Substitutions in a minibinder against a Moorena JmjC domain-containing protein

The starting design is an 86-residue minibinder with three helices, modelled against a JmjC domain-containing protein from Moorena. All structures here are predicted, and the effect of each sequence change is likewise computed, not measured.

Target sequence: MQGRVEREVPVLTSITQAEFYQDYFLKNTPCLIRGGAKDWPAVKKWHSDDYLEKLAGNRKILKTTSIRHDFGFNHQSPMEYLKFGEFLAHYQDHPQYYINDSDIPSILVQDMGNHELLEGFNRLEHYHKRTGFFLGAGEQYAPLHYDDEENIYVLIDGEKEFPLFDIADFRKMYAYDHIDSPDFSPVDVNNVDDQAFPLFKEVTRYNAHLYPGDMLYVPGYWWHSVRSQGRNMALSYVRTDRISQLMAYIKLVKNDALPISESDKQTMLTMLENREETAIHTQQELPNEGDLMEWDIFYLYLKLGLLYEYLKNKQEDISPVEKAFKRVKPMVESELHSGNYSYPVLYLMQNFYRMNAGIFEV

Starting binder sequence: MTEEELTAQATGLPAKKLMGKAFREVDKQGDKLTDGDKKDQLFSEAGAMAKEYQDIDANGKLTSAQKRAKVKALARRVMRLVARFA

Co-folded model of the target and the binder:
């Protein structure tokens, strides 16, 4: 069997908001904007620890330790709140110290700029968004994992390597069958054990190498690992939205990652690819009690979720969907607790459930 | 983010991710505070909870299920701390 295919993440020098939406977001596809932030004050100034201390040294940050290759099932590195100035005074002599995705101190925002990619990203519907901050001086390593969030990763200083893998390869990623880490993989992408992980030879690896000022769009559910060397600093613009989940779900169904019958697979793909028509049909033929007993859990959950989004976007009454979902909720919860699913599959099912849980939690 | 919103997100999330979300809410709240004594109190209490999280994780006498339950309860306590300073 041939080795895995390697590609580069698409590299662009510019992007419009419409291009981002149509060609990357709706297609669940990454892109790298070379130098998109190169003119930001952050890129020009944050190489200086003296500048950062003067600006934000009295702000509190959470220090953590990045443990290479240690997933952390059994142990966590120490965590400590301290002044940013205290972190800055010591971190270069302690390469294990890291600020790992802390919420950005607001005073630092004054040095952040804008970009068409970020404007497009910020216009997406979401039910959660934040900006994360990263700083370390050593070989920080994020093990292979995916997030139910999507992000734009902006490198401010240093270099980072992002091997990325499409969620379409889910069955070949060796996600831990473990309740605490079902979104992580033991595969070391920098030294793959092909005997332990033979299916990983079949995945496509998409490489992104980031330099200061670069912006990387990591779509929701894309697997990635991150390797840093030397002083490294980054921002992550993070959001959670329903559309990115639907786009990843189409890939999961197409690639047999979920326990769906072949007949239901084609029906579900038709529904996902024709979302508005599906919602209209569901509204006209809202499930009754008998239909609920005969439905596959993903099929039912998908139809109600699509109808909810349709009604919300039209500013119409959502009560009928709410009522139907209340009848379905005990069945969903029973299925999620059935013991019939591996933890990686259960986690995916729970993510789709969680996407809609806020609708019915008054 | 409220305690109710964190609880809604908690269904199916690994406990570690839940704690990360909770500490980011501490960061946001502390950044909003202008009163230095209140800021110091918030971060002192959050620091104690970060230590408690580490102690739960390192406790070899706890089962994985016990660790998860304690971490989820701790994350809710962190959100209640944030609300006290809102």
């Amino acid at each position: 069997m041939q080795g895995r295919v390697e590609r580069e993440v698409p590299v662009l020098t510019s992007i419009t908001q419409a291009e981002f939406y149509q060609d990357y977001f709706l297609k669940n596809t990454p892109c790298l904007i070379r130098g998109g932030a190169k003119d930001w004050p952050a890129v020009k100034k944050w190489h200086s620890d003296d500048y950062l201390e003067k600006l934000a040294g009295n702000r509190k940050i959470l220090k953590t330790t990045s443990i290479r290759h240690d997933f952390g099932f059994n142990h966590q590195s120490p965590m400590e709140y301290l002044k940013f100035g205290e972190f800055l005074a010591h971190y270069q002599d302690h390469p294990q110290y890291y600020i790992n995705d802390s919420d950005i101190p607001s005073i630092l925002v004054q040095d952040m700029g804008n970009h068409e990619l970020l404007e497009g990203f910020n216009r997406l519907e979401h039910y959660h968004k934040r900006t994360g901050f990263f700083l370390g001086a050593g070989e920080q390593y994020a093990p292979l994992h995916y997030d139910d969030e999507e992000n734009i990763y902006v490198l401010i200083d240093g270099e980072k390597e992002f091997p990325l893998f499409d969620i379409a390869d889910f069955r070949k990623m060796y996600a831990y069958d473990h309740i605490d880490s079902p979104d992580f993989s033991p595969v070391d992408v920098n030294n793959v054990d092909d005997q332990a992980f033979p299916l990983f030879k079949e995945v496509t690896r998409y490489n992104a190498h980031l330099y200061p000022g670069d912006m990387l769009y990591v779509p929701g559910y894309w697997w990635h690992s991150v390797r840093s060397q030397g002083r490294n600093m980054a921002l992550s613009y993070v959001r959670t939205d329903r559309i990115s989940q639907l786009m990843a779900y189409i890939k999961l169904v197409k690639n047999d990652a979920l326990p769906i019958s072949e007949s239901d697979k084609q029906t579900m793909l038709t529904m996902l690819e024709n979302r508005e028509e599906t919602a209209i049909h569901t509204q006209q033929e809202l499930p009754n009690e008998g239909d609920l007993m005969e439905w596959d859990i993903f099929y039912l959950y998908l139809k109600l979720g699509l109808l909810y989004e349709y009604l919300k976007n039209k500013q119409e009454d959502i009560s009928p969907v709410e009522k139907a979902f209340k009848r379905v909720k005990p069945m969903v919860e029973s299925e999620l607790h059935s013991g019939n699913y591996s933890y990686p599959v259960l986690y995916l099912m729970q993510n789709f459930y969680r996407m809609n849980a806020g609708i019915f939690e008054v | 983010m409220t305690e109710e919103e964190l609880t809604a997100q908690a269904t199916g999330l690994p406990a570690k991710k839940l704690m990360g979300k909770a500490f980011r809410e501490v960061d946001k709240q502390g950044d909003k505070l202008t009163d230095g004594d209140k800021k110091d109190q918030l971060f002192s209490e959050a620091g104690a909870m970060a230590k408690e999280y580490q102690d739960i994780d390192a406790n070899g006498k706890l089962t994985s299920a016990q660790k998860r339950a304690k971490v989820k309860a701790l994350a809710r306590r962190v959100m209640r701390l944030v609300a006290r300073f809102a």

Helix 1 supplies most of the contacts. Binder F23 lies against target L62, M79 and Y81, binder D27 hydrogen-bonds to target Y81 and the D103 backbone, and binder K17, R24 and D31 form salt bridges. Helix 2 covers target P78, M79 and Y81, while helix 3 reaches target I179 and D180. Each step below makes substitutions in the template, meaning the best binder so far.

1. D31P with F43R ranks far lower than the start. In the template, binder D31 pairs with target R59 and hydrogen-bonds to S106, while binder F43 rests on target K60 and Y81. The variant cannot be placed reliably, so its contacts are unknown. Proline may disturb helix 1, and arginine would bring a positive charge near target K60, but the two effects cannot be separated.

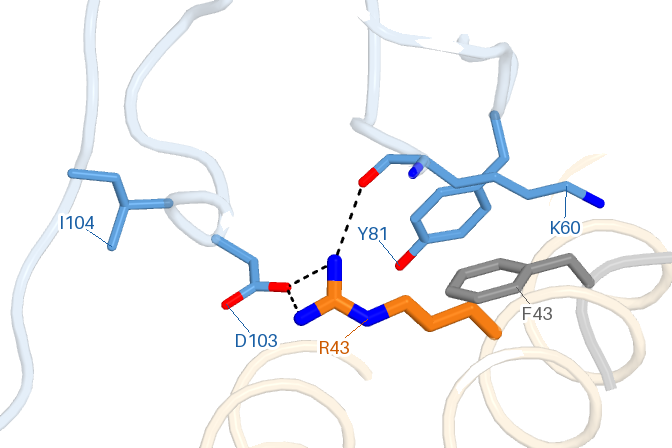
F43R with target K60, Y81, D103 and I104, showing the old side chain in gray, the new one in orange and target residues in blue. Here and below, any dashes link polar atoms that lie close in one sampled model; the text counts only contacts that most of the models share.

2. With D31E alone, predicted binding is much weaker. The glutamate keeps the salt bridge to target R59, the contact with P105 and the hydrogen bonds to S106, though it no longer packs against S106. Binder K16 gains a contact with target F184. These small differences do not explain so large a drop.

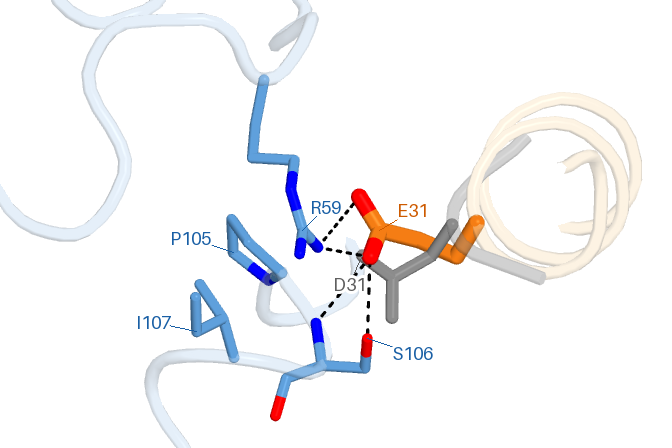
D31E beside target R59, P105, S106 and I107.

3. K21R plus R68E leaves the ranking about level, and neither is kept. Binder position 21 only grazes target E149 with either side chain. On helix 3, binder E68 still lies against target I179, but the salt bridge to target D180 becomes a meeting of like charges. That suggests the bridge contributes little.

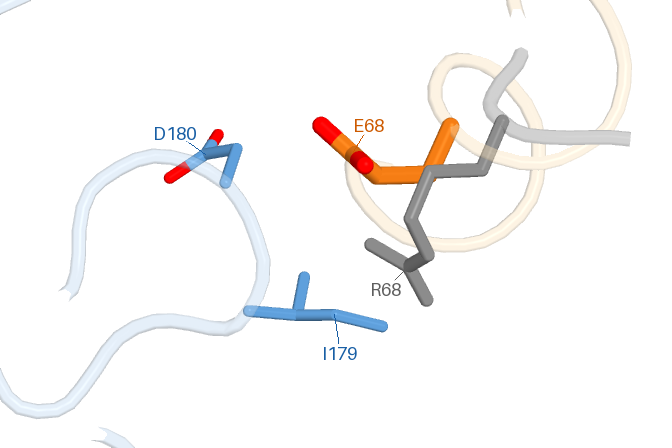
R68E next to target I179 and D180.

4. Q9E and D27H together make the modelled interface deteriorate sharply. Binder position 9 is peripheral before and after. H27 trades the aspartate's hydrogen bonds to target Y81 and the D103 backbone for one to the I104 backbone. Binder K28 loses target D103 and binder D31 loses target R59 and P105, although binder A58 gains target H75. The bulkier ring may be dislodging this stretch of helix 1.

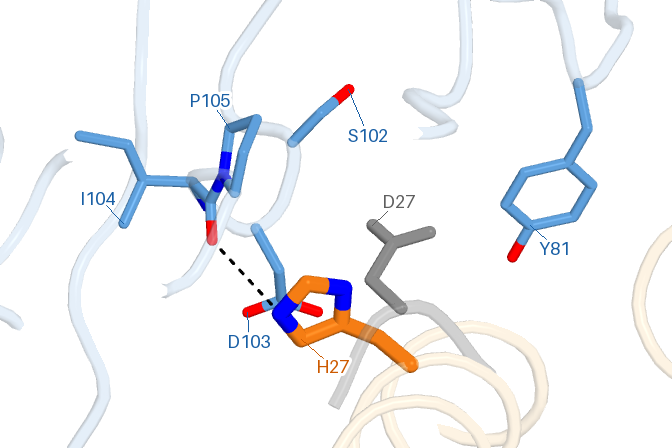
D27H among target Y81, S102, D103, I104 and P105.

5. The G12Q and D27T variant is predicted to bind far more weakly. No dependable pose emerges. Binder G12 sits just within reach of target Y347, Q350 and R354, where glutamine might be crowded, and threonine at 27 probably cannot reproduce the aspartate's hydrogen bonds. Either could be responsible.

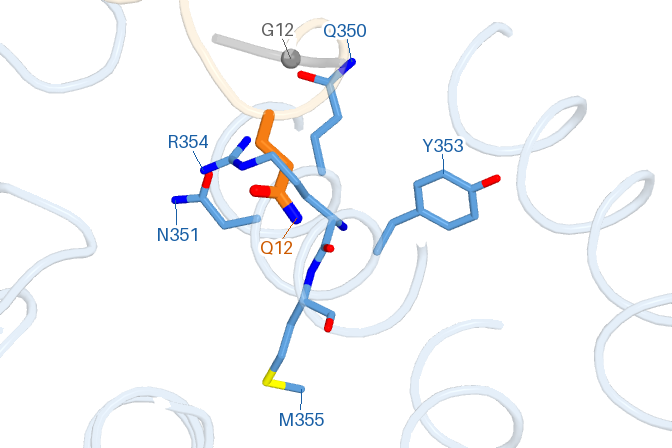
G12Q laid onto the template's pose, with target Q350, N351, Y353, R354 and M355.

6. Combining D27P with K67Y ranks much lower. Binder P27 touches target Y81 but makes none of the aspartate's hydrogen bonds, and proline is likely to distort a helix. Binder F23, R24 and D31 lose their packing on target L62, R130 and P105, respectively. Binder position 67 goes from no consistent contact to brushing target D180, so the proline is the likelier cause.

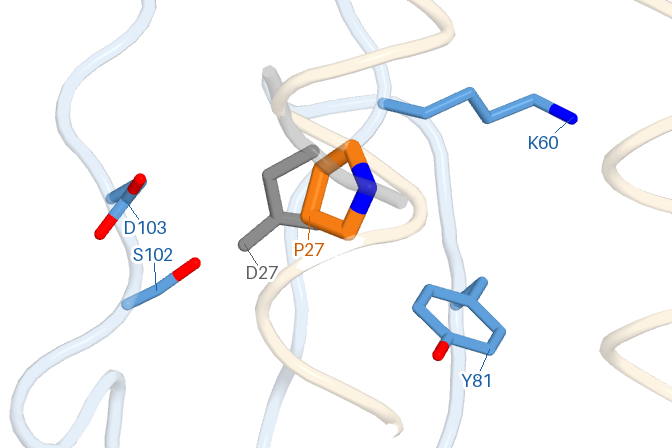
D27P with target K60, Y81, S102 and D103.

7. D27K on its own makes predicted binding far weaker. The model gives no trustworthy placement, but this step isolates binder position 27. A short carboxylate can accept hydrogen bonds from the target's Y81 hydroxyl and D103 backbone. A long, positive lysine cannot, which plausibly accounts for the loss.

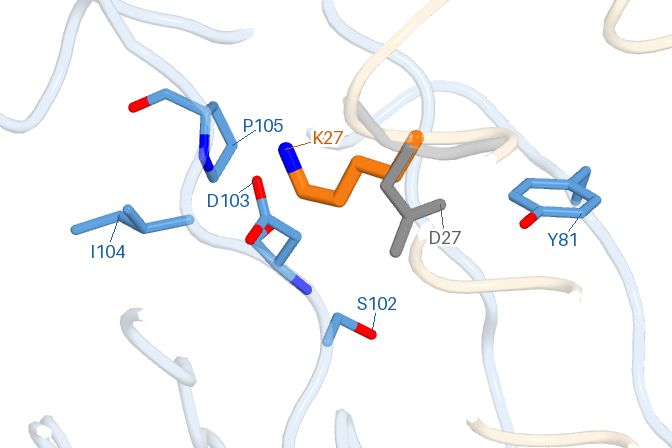
D27K laid onto the template's pose, with target Y81, S102, D103, I104 and P105.

8. With A8R and Q54R, the modelled interface deteriorates badly. Binder Q54 lies on target P78 and hydrogen-bonds to the M79 backbone, whereas R54 merely skims target Q76. Binder position 8 stays marginal, moving from target R354 to G358 and V362. Losing the helix 2 hydrogen bond is a reasonable explanation, though A8R may contribute.

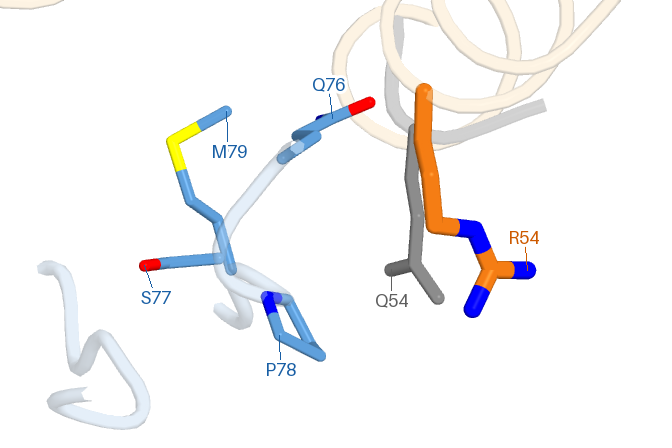
Q54R near target Q76, S77, P78 and M79.

9. Q54N ranks higher and becomes the template. Asparagine preserves the contact with target P78 and the hydrogen bond to the M79 backbone, and adds packing against M79. Binder K16 also gains a hydrogen bond to the backbone of target H75. The same amide on a shorter side chain seems to fit more snugly here.

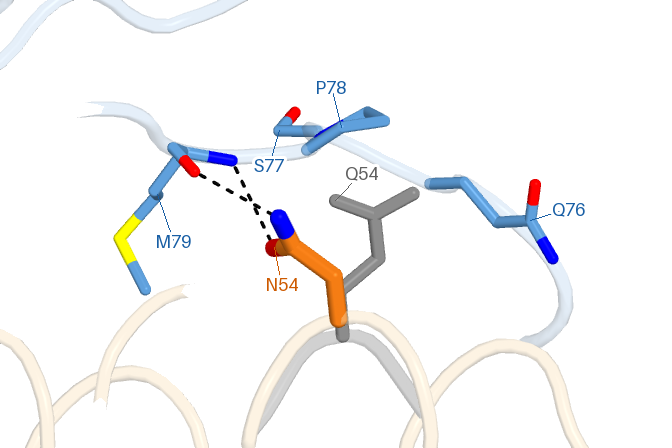
Q54N near target Q76, S77, P78 and M79.

10. Adding A50L and D57N gives much weaker predicted binding. Binder A50 touches only target M79, while leucine extends to E80 and Y81. Binder F23 loses target L62 and M79, binder D27 ends up near the like charge of target D103, and binder K16 loses its new hydrogen bond. Position 57 has only glancing contacts either way. The leucine may be wedging its neighbours off the target.

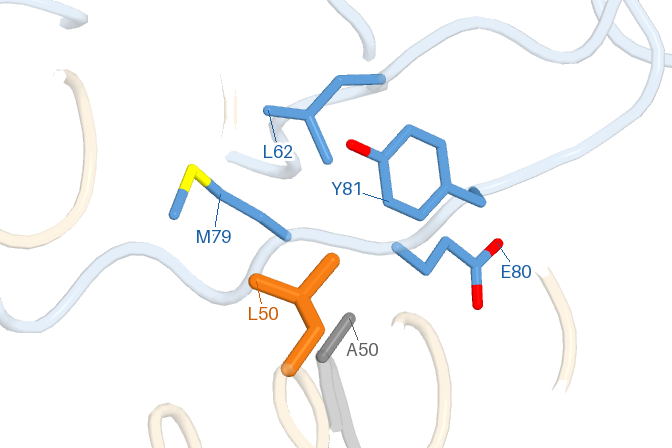
A50L against target L62, M79, E80 and Y81.

11. P14F with D31E is predicted to bind more tightly, and both join N54 in the template. Binder F14 keeps target D180, leaves Y347 and hydrogen-bonds through its backbone to target S181. The pose shifts, bringing binder L6 onto target Y176 and P186 and binder T7 onto target H178. Binder T11 and K16 lose their hydrogen bonds to target R354 and H75, respectively. E31 makes the same contacts as in step 2, where it ranks far lower, so its effect appears to depend on context. Removing the proline may let helix 1 settle differently, but P14F is not tested alone.

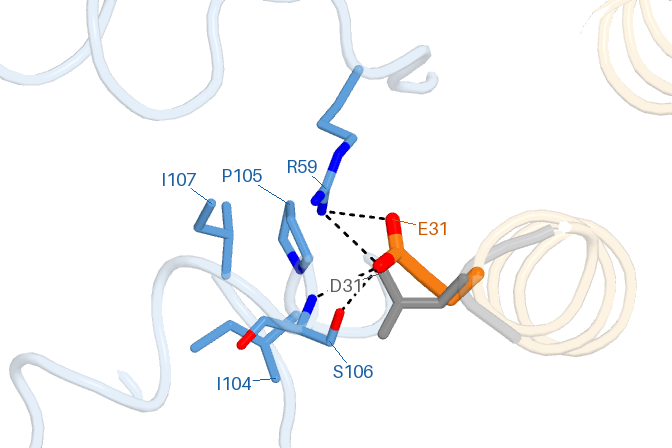
D31E with target R59, I104, P105, S106 and I107.

12. V26A with A50M ranks far below the new template. Binder position 26 only brushes target Y81 with either residue. M50 spreads from target M79 to L62, E80 and Y81, and binder D27 gains contact with Y81. However, binder F23, R24 and N54 lose packing on target Y81, R130 and M79, respectively. As in step 10, bulk at 50 may displace neighbours, though a second substitution again clouds the cause.

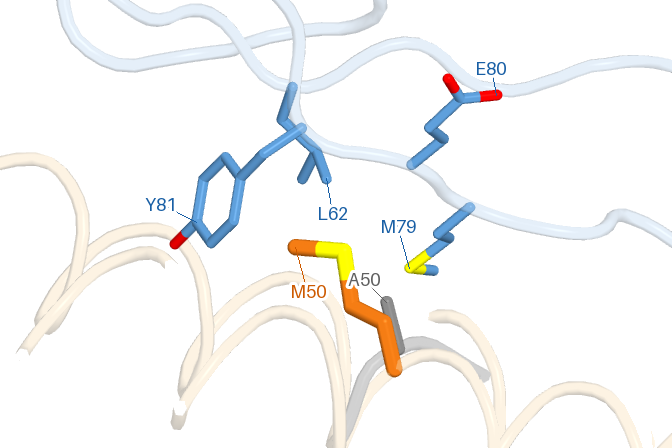
A50M against target L62, M79, E80 and Y81.

13. L6K leaves predicted binding essentially unchanged, so the template stays. Lysine keeps the leucine's contact with target Y176, perhaps through its aliphatic stem, but loses P186. Binder K16 gains target I67, while binder N54 loses its packing on target M79. Leucine does not appear essential here.

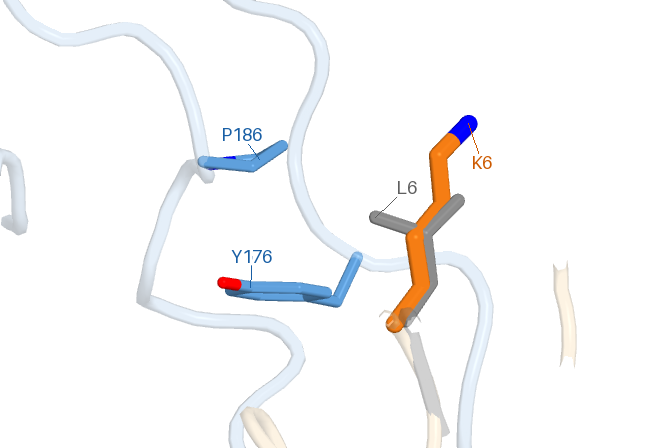
L6K beside target Y176 and P186.

14. R24L ranks about the same and is not carried forward. Binder R24 forms a salt bridge with target D101 and hydrogen-bonds to its backbone, but also sits near the positive target R130. Leucine simply packs against target S102, D103 and R130. Binder K28, E31 and N54 lose packing on target D103, P105 and M79, respectively. Relief of charge repulsion may offset the lost interactions.

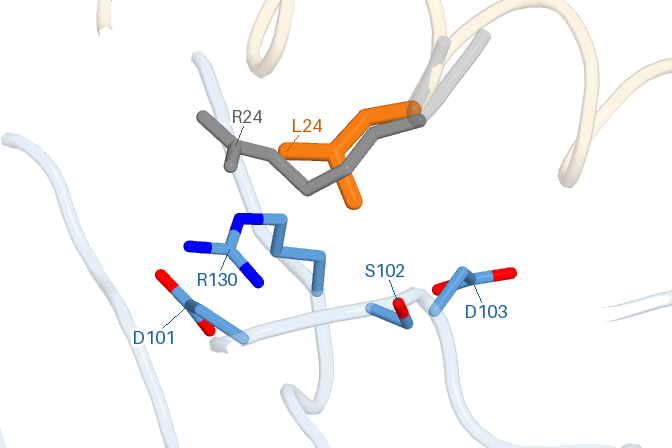
R24L among target D101, S102, D103 and R130.

The best design of the series is the step 11 template, carrying P14F, D31E and Q54N. It ranks far higher than the start, and its interface is predicted with confidence.

Final binder sequence: MTEEELTAQATGLFAKKLMGKAFREVDKQGEKLTDGDKKDQLFSEAGAMAKEYNDIDANGKLTSAQKRAKVKALARRVMRLVARFA

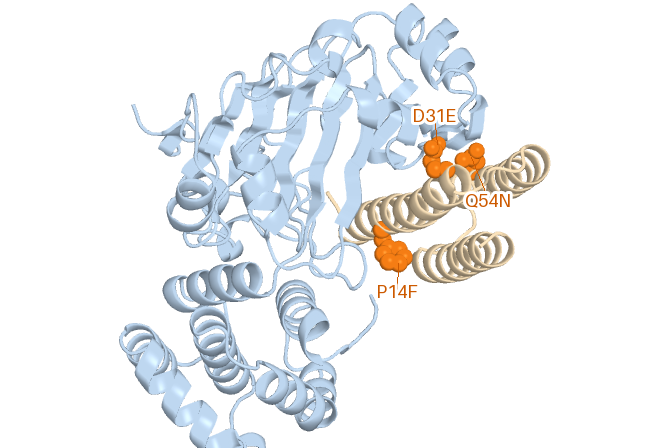
The whole final complex, with the target pale blue, the binder pale orange and the side chains that differ from the start as orange spheres.

For this target, the predictions favor a binder that covers target M79 and Y81 with hydrophobic side chains (binder F23, F43, A46, A50 and Y53) and flanks them with short hydrogen-bonding ones. Aspartate is preferred at binder position 27, where every variant with a replacement ranks far lower, and asparagine outranks glutamine at 54. An acid at 31 pairs with target R59, but glutamate is favored only alongside F14 and N54, in a pose that lays the start of helix 1 along the target loop from Y176 to P186.

Binder positions 6, 21, 24 and 68 tolerate the substitutions tried, even where a salt bridge is lost. With the caveat that these changes come paired with others, the predictions argue against bulk at 50, arginine at 43 or 54, and proline at 27 or 31.